Side-chain preferences of a nanobody designed against Hipma_1460

The target is the UPF0102 protein Hipma_1460 from Hippea, modelled with this sequence: MLRLRKKDSNKIGRWAEEKAAHLLKNNGYTIIQRNFHCRDGEIDIIAQKGDLLVFIEVKARFDGSEPLEFVDLKKRSKIIKCAKFYMLKYKISDVDIRFDAIGIIKDATNWIKNAFMEE

The starting binder is a nanobody (VHH) with this sequence: QVQLVESGGGLVQAGGSLKVSCAASGRFFNLLRIAWFRQAPGKEREFVSGIDAIGSTEYADSVKGRFTISRDNTKNTVSLQMDSLKPEDTAVYYCAATYPDGEPLVTASNYSYWGQGTQVTVSS

The predicted pose of the binder on its target:
Amino acid sequence: MLRLRKKDSNKIGRWAEEKAAHLLKNNGYTIIQRNFHCRDGEIDIIAQKGDLLVFIEVKARFDGSEPLEFVDLKKRSKIIKCAKFYMLKYKISDVDIRFDAIGIIKDATNWIKNAFMEE
Amino acid sequence: QVQLVESGGGLVQAGGSLKVSCAASGRFFNLLRIAWFRQAPGKEREFVSGIDAIGSTEYADSVKGRFTISRDNTKNTVSLQMDSLKPEDTAVYYCAATYPDGEPLVTASNYSYWGQGTQVTVSS
């Protein structure tokens, strides 16, 4: 088992976020903001394409021990709350939104659109 | 894709006033930071004024107290009211916009979208 130092973990997270950002840009998305922090959570990437606003969770995995498309229920709730806060802060309304997950495994990416929905 | 179109430039006598406007296309105007830059013949482009997504403003020292930047999110416009104009204010005024990434408002290279410019000429 790889033992990651805190420094190495931050480096891997930044690497994965950069790969995800490149994937989004290559697919016609504009990156609006990265690492938006809320009281109880964080959104890794906020992006848009046309009239669609997308909140993206980026996951970095090295061994595939967990499904890349899976975002647990507590994490989903935090992301949804944070997205609502973002939209209130910037007075965004009447817009289509989507919650995605992008999994990064070394040389591969897995982009799950509509990975979860607002309840 | 953000497109920016400036308007309202023209010729005015020193001491006069002029309002330039920047109309932005795009669904998420509210998220843009928008700035005015200007360039006089033979000079480098310089920051004039900027406004971020939450309404915070910055002004170059040379225009403080004379220029006022504002935004109207219902019309997707940013305006620059220029009062007490001086011949030194003569320039092409460019509207610039970008989505925020924590970079300073004053730095031109941080802006992804640019208008064509509008000429402001202040005569003696």

The site on the target comprises strand residues Thr30 to Arg34, Gln48, Leu52 and Leu53, helix residues Tyr86, Lys89 and Tyr90, and loop residues Gly50, Asp51, Lys91, Ile92 and Val95. The nanobody meets it with all three complementarity-determining regions (CDRs). Numbering runs sequentially along each chain and follows no antibody scheme.

All structures, and the effect of each change on binding, are computed rather than measured. Each step modifies the best design so far, called the parent.

Step 1. Glycine is put in place of Leu31, a CDR1 residue that lies against the target's Ile32, Tyr86, Tyr90 and Ile92. Predicted binding is reduced, and the parent stands. The variant cannot be placed reliably on the target, but removing the side chain presumably leaves this hydrophobic cluster unfilled.

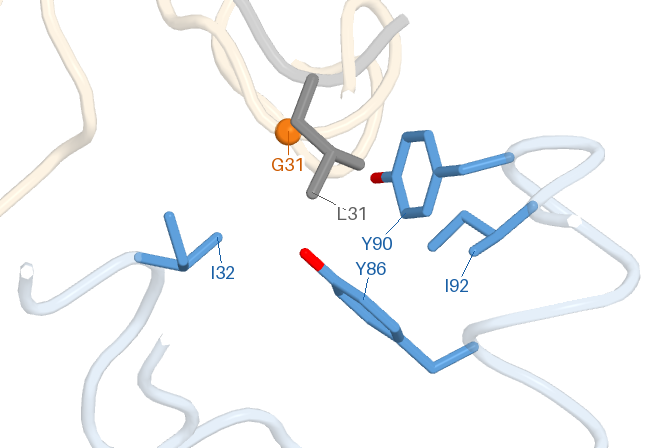
Glycine in place of Leu31, with the old side chain in gray, the new residue in orange and the target's Ile32, Tyr86, Tyr90 and Ile92 in blue. Only one of the repeated predictions is pictured each time, with dashes for its possible hydrogen bonds; the discussion ignores those that don't recur across predictions.

Step 2. CDR1 receives asparagine in place of Arg27, which touches the target's Asp51 and hydrogen-bonds to the backbone of its Asp94. Predicted binding is essentially unchanged, so arginine stays. The variant's position is too uncertain to assign contacts, though the result suggests that the positive charge is dispensable.

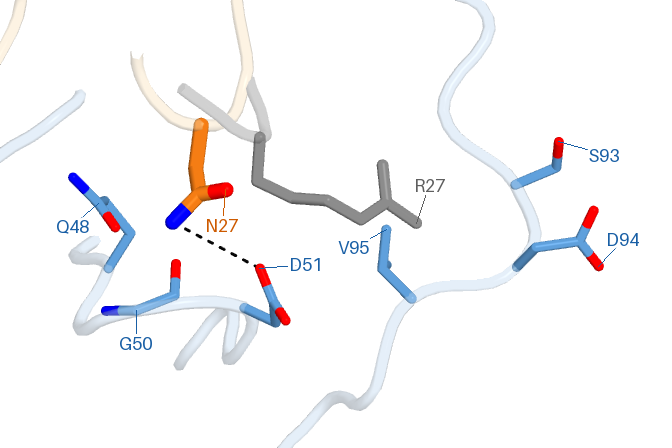
Asparagine in place of Arg27, near the target's Gly50, Asp51 and Asp94.

Step 3. Isoleucine goes in place of Pro100, a CDR3 residue that only grazes the target's Ile32 and Gln33. The change is computed to be favorable, and this design becomes the parent. Isoleucine makes just a light contact with Ile32 in this model, so the contacts do not explain the gain. Releasing proline's backbone constraint may let the loop settle better.

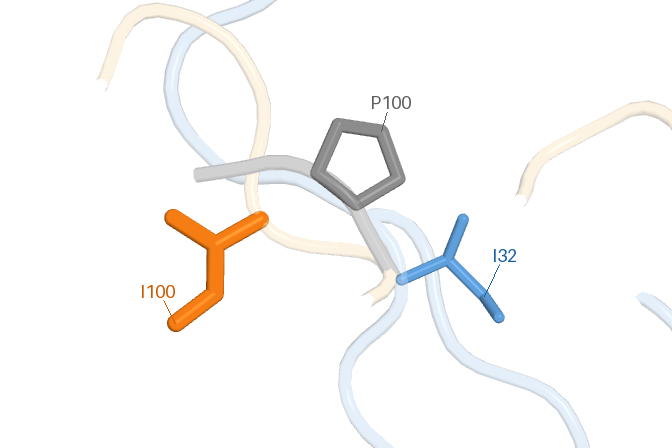
Isoleucine in place of Pro100, beside the target's Ile32.

Step 4. The change is tyrosine in place of Asp101, which rests against the target's Gln33 from CDR3. The predicted effect is strongly negative, and aspartate is retained. No dependable model of the complex emerges. The ring may be too bulky here, or the loop may rely on the short acidic side chain for its shape.

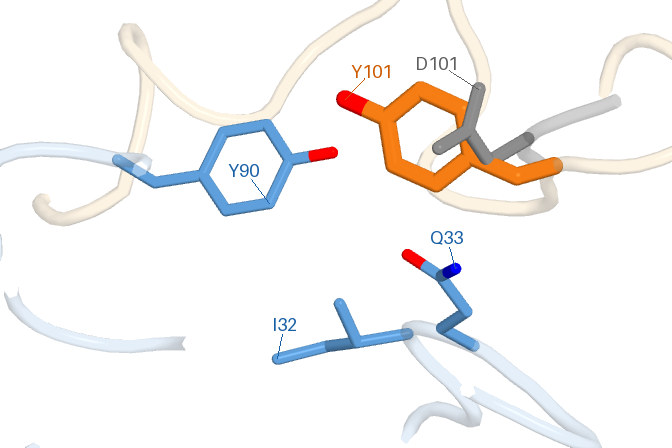
Tyrosine in place of Asp101, with the target's Ile32, Gln33 and Tyr90.

Step 5. Asparagine in place of Leu31 is combined with arginine in place of Tyr99. The leucine sits among the target's Ile32, Tyr86, Tyr90 and Ile92, while the CDR3 tyrosine covers its Thr30 and Ile32. Together the changes are predicted to be very damaging, and both are dropped. The new contacts are uncertain. Each change brings a more polar group to a largely nonpolar surface, a plausible cost that cannot be apportioned between them.

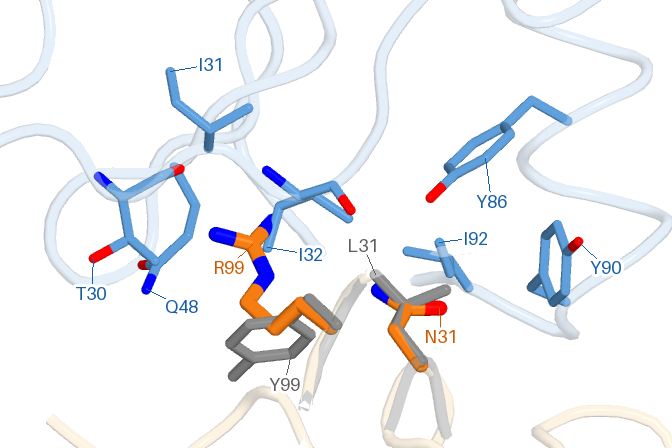
Asparagine in place of Leu31 and arginine in place of Tyr99, overlaid on the parent's pose near the target's Thr30, Ile32, Tyr86, Tyr90 and Ile92.

Step 6. Threonine is tried in place of Leu31, again facing the target's Ile32, Tyr86, Tyr90 and Ile92. This is expected to hurt binding greatly, and leucine remains. Although no reliable bound arrangement is found, threonine is probably too short and polar. Like glycine, it cannot supply leucine's reach and hydrocarbon surface.

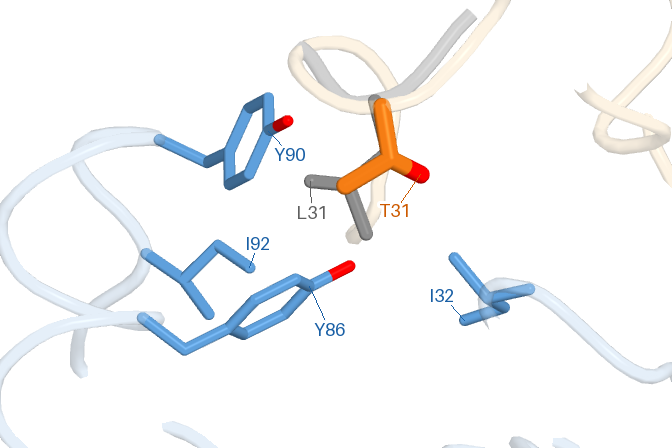
Threonine in place of Leu31, among the target's Ile32, Tyr86, Tyr90 and Ile92.

Step 7. Serine is put in place of Arg27, which in this parent lies against the target's Asp51, forms a salt bridge with it and hydrogen-bonds to the Asp94 backbone. The change is predicted to be tolerated without clear gain, and the parent is kept. Serine hydrogen-bonds to Asp51 and to the backbone of the target's Gly50, which may offset the interactions lost.

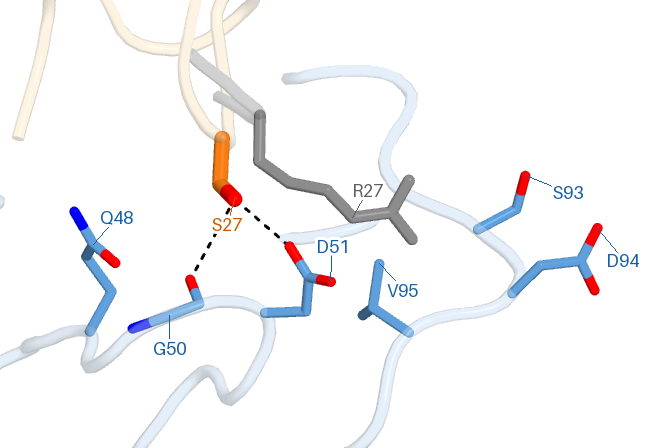
Serine in place of Arg27, with the target's Gly50, Asp51 and Asp94.

Step 8. CDR3 takes methionine in place of Asp101, the neighbor of the target's Gln33. Predicted binding is sharply reduced, so the change is discarded. There is no trustworthy structure to inspect. Since a flexible chain fares as poorly as tyrosine's ring, aspartate's small size or charge seems to matter.

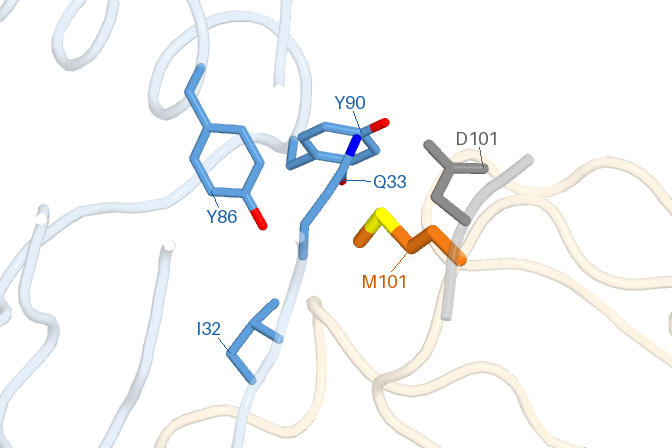
Methionine in place of Asp101, near the target's Ile32, Gln33, Tyr86 and Tyr90.

Step 9. Asparagine in place of Arg27 recurs, now in the parent carrying Ile100, where arginine pairs with the target's Asp51 and bonds to its Asp94 backbone. The predicted effect is about neutral, and the parent stands. This time asparagine is modelled against the target's Gly50 and Asp51, hydrogen-bonding to the glycine backbone and to the aspartate. As with serine, one set of polar interactions appears to substitute for another.

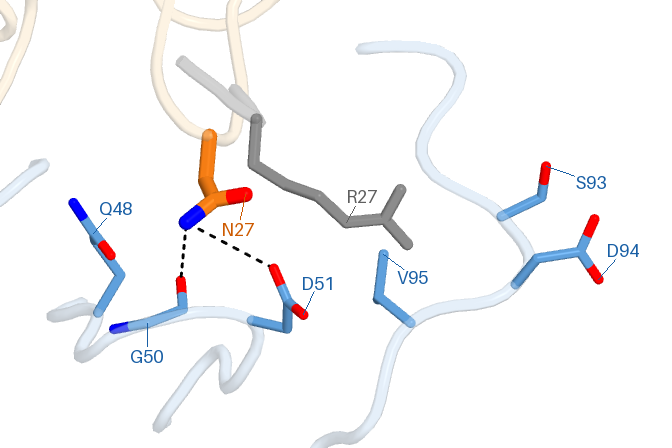
Asparagine in place of Arg27, beside the target's Gly50, Asp51 and Asp94.

Step 10. Tryptophan goes in place of Tyr99, which lies over the target's Thr30 and Ile32. Predicted binding is improved, and Trp99 is carried forward. It touches the same two residues, so the gain may come from a larger ring covering this strand surface more fully.

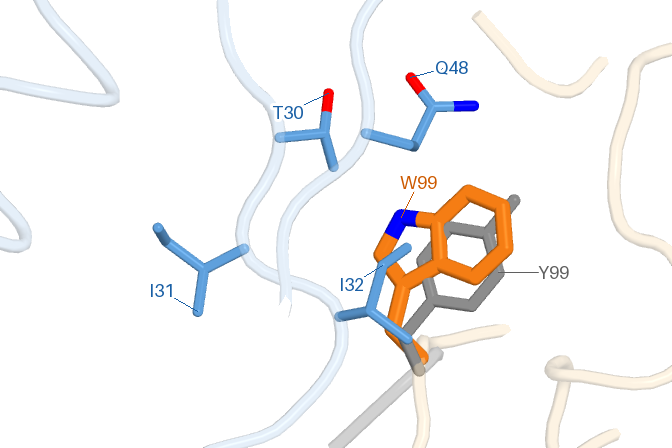
Tryptophan in place of Tyr99, with the target's Thr30, Ile31, Ile32 and Gln48.

Step 11. Tyrosine is introduced both in place of Phe28 and in place of Ile100. In this parent, Phe28 of CDR1 contacts the target's Gln48, Asp51, Leu53 and Val95, and Ile100 now rests on its Gln33 and Tyr90. The pair is computed to be highly unfavorable and is not kept. The variant has no well-defined placement. Burying a hydroxyl at position 28 or crowding position 100 could each be responsible.

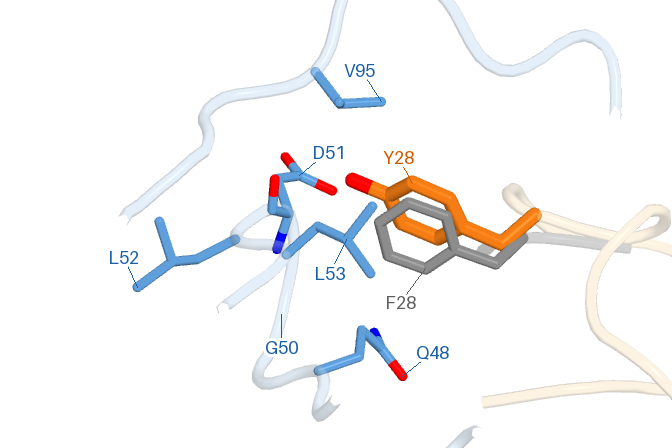
Tyrosine in place of Phe28, among the target's Gln48, Asp51, Leu53 and Val95.

Step 12. The binder receives tyrosine in place of Arg27, which touches the target's Asp51 and forms a salt bridge with it. This change is expected to help, and it enters the parent. Tyrosine lies against the target's Gly50 and Asp51. Given that serine and asparagine only match arginine, a flat ring laid on this loop seems to offer more than charge pairing or hydrogen bonds.

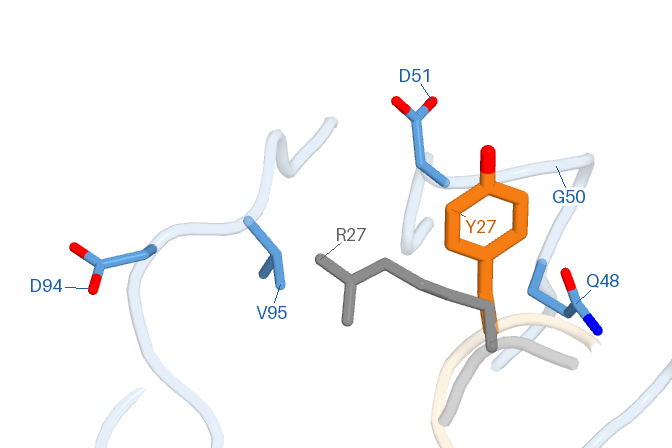
Tyrosine in place of Arg27, near the target's Gly50, Asp51 and Asp94.

Step 13. In CDR2, tyrosine is put in place of Ala53, whose methyl group meets the target's Tyr90. A large negative effect is predicted, and alanine stays. The bound geometry is unresolved, but there is probably too little room for another ring so close to the target's helix.

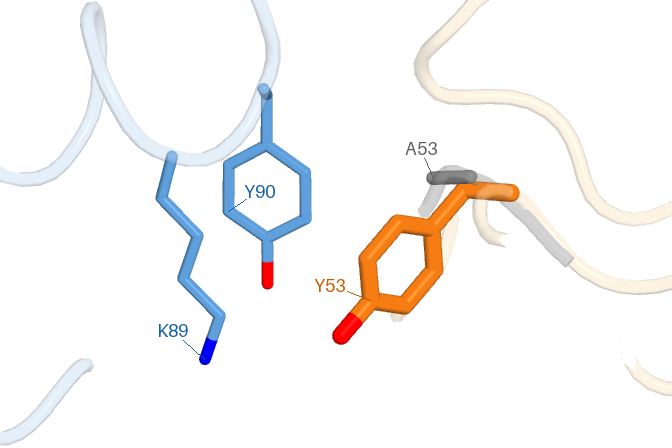
Tyrosine in place of Ala53, beside the target's Lys89 and Tyr90.

Step 14. Tyrosine in place of Trp99 is paired with glutamate in place of Asp101. The tryptophan covers the target's Thr30 and Ile32, whereas the aspartate has no persistent target contact in this parent. Predicted binding is reduced, and neither change is adopted. Tyr99 keeps both contacts, and Glu101 reaches the target's Gln33. Reversing step 10 could account for the loss, leaving glutamate's own effect unknown.

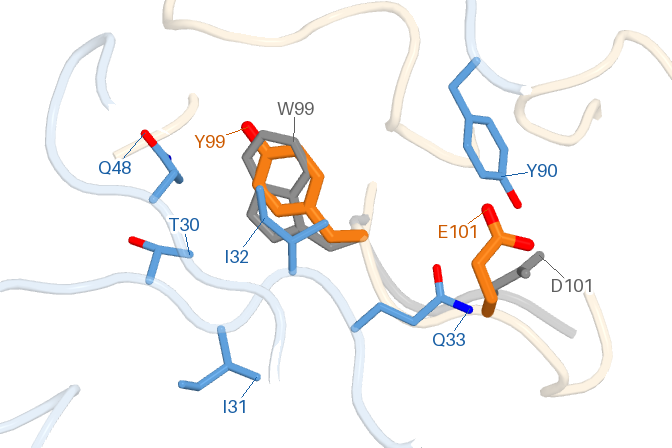
Tyrosine in place of Trp99 and glutamate in place of Asp101, with the target's Thr30, Ile32 and Gln33.

Step 15. This step puts leucine in place of Ile54, which touches the target's Lys89 and Tyr90 from CDR2, and alanine in place of Thr98, a CDR3 residue with no consistent target contact. The combination is predicted to be advantageous and becomes the parent. Leu54 has the same partners, and Ala98 gains none, so the contacts leave the improvement unexplained. Either a better fit on the helix or an adjustment within CDR3 is possible.

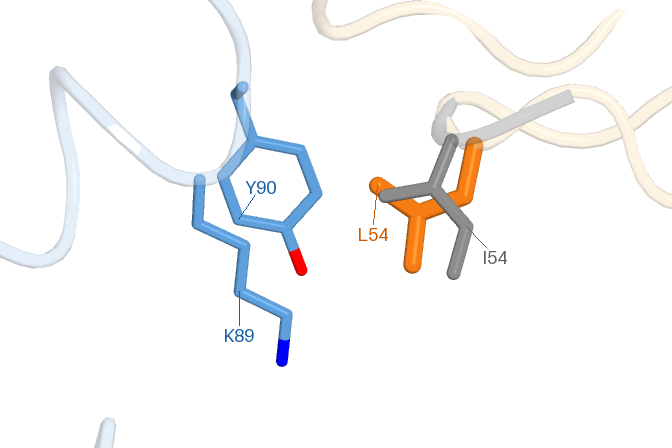
Leucine in place of Ile54, next to the target's Lys89 and Tyr90.

Step 16. Aspartate goes in place of Phe28, whose ring is surrounded by the target's Gln48, Asp51, Leu52, Leu53 and Val95. The change is computed to be very unfavorable, and phenylalanine is retained. New contacts cannot be assigned with confidence. The likely costs are lost hydrophobic packing and a negative charge brought close to the target's Asp51.

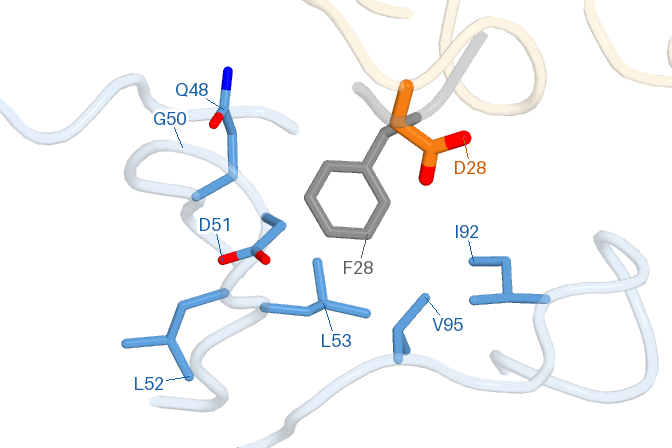
Aspartate in place of Phe28, overlaid on the parent's pose with the target's Gln48, Asp51, Leu52, Leu53 and Val95.

Step 17. Glycine is tried in place of Ala53, which sits against the target's Tyr90. This is expected to hurt, and the parent is kept. Glycine makes no lasting target contact; elsewhere, the binder's Trp99 gains a contact with the target's Gln48, while Ile100 loses its contact with the target's Gln33. Taken with step 13, this suggests a small space that a methyl group fills well.

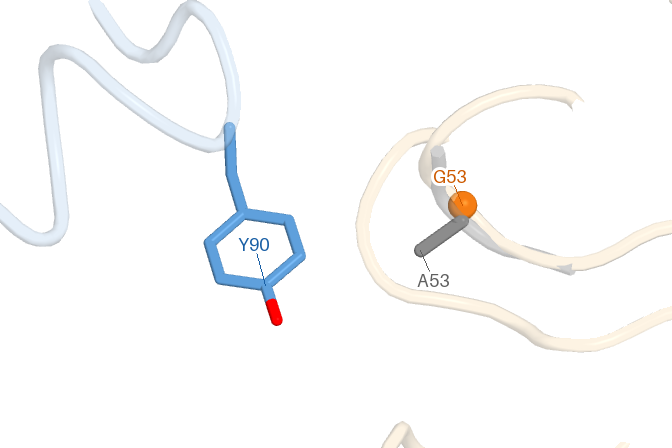
Glycine in place of Ala53, beside the target's Tyr90.

Step 18. Tryptophan in place of Phe28 accompanies asparagine in place of Leu54. The phenylalanine contacts the target's Gln48, Asp51, Leu52, Leu53 and Val95, and the leucine its Lys89 and Tyr90. Predicted binding is greatly reduced, and both changes are dropped. Trp28 keeps those partners and adds a hydrogen bond to the target's Gly50 backbone, but the binder's Tyr27 loses contact with Gly50, and Asn54 has no steady hold on the helix. Crowding in CDR1, lost packing in CDR2 or both may outweigh the new bond.

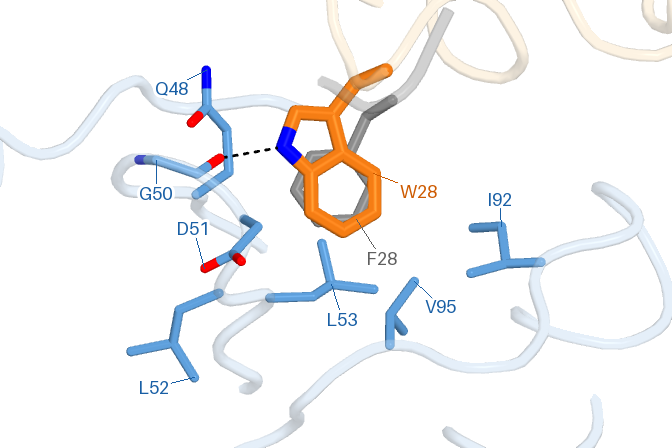
Tryptophan in place of Phe28, among the target's Gln48, Gly50, Asp51, Leu53 and Val95.

The best design overall is the one produced in step 15: QVQLVESGGGLVQAGGSLKVSCAASGYFFNLLRIAWFRQAPGKEREFVSGIDALGSTEYADSVKGRFTISRDNTKNTVSLQMDSLKPEDTAVYYCAAAWIDGEPLVTASNYSYWGQGTQVTVSS

It carries tyrosine in place of Arg27, leucine in place of Ile54, alanine in place of Thr98, tryptophan in place of Tyr99 and isoleucine in place of Pro100. Its predicted binding is much improved over the starting design, and its interface is modelled with moderate confidence.

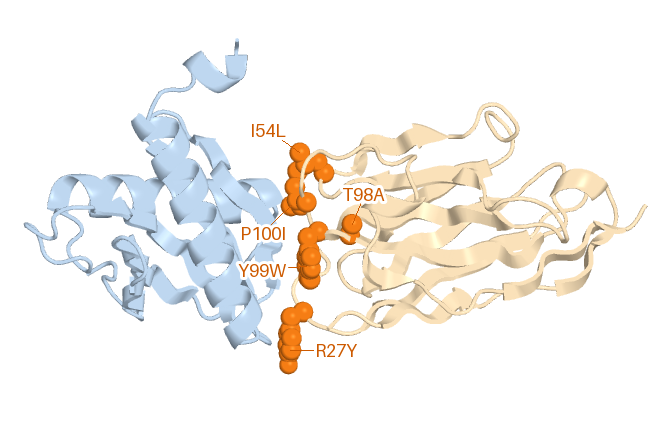
The whole final complex, with the target in pale blue, the binder in pale orange and the side chains that differ from the start as orange spheres.

Against this target, the predictions favor a largely hydrophobic interface with closely matched side-chain sizes. In CDR1, they favor Phe28 against the target's Leu53 and Val95, and Leu31 among its Ile32, Tyr86, Tyr90 and Ile92. Between them, the binder's Asn30 hydrogen-bonds to the backbone of the target's Tyr90 and Lys91, although no step tests its importance. Position 27 tolerates the polar residues tried but does best with tyrosine. Against the target's helix, CDR2 is suited by alanine at 53 and an aliphatic residue at 54, where leucine's predicted benefit is inseparable from that of Ala98. In CDR3, the preference is for tryptophan at 99 over the target's Thr30 and Ile32, isoleucine at 100 and aspartate at 101.

The predictions argue against short or polar residues at binder position 31, an acid at 28, a large ring or no side chain at 53, and bulky uncharged residues at 101. Tyrosine or tryptophan at 28, asparagine at 54, arginine at 99 and tyrosine at 100 also warrant caution, though each is computed to be unfavorable only as part of a pair.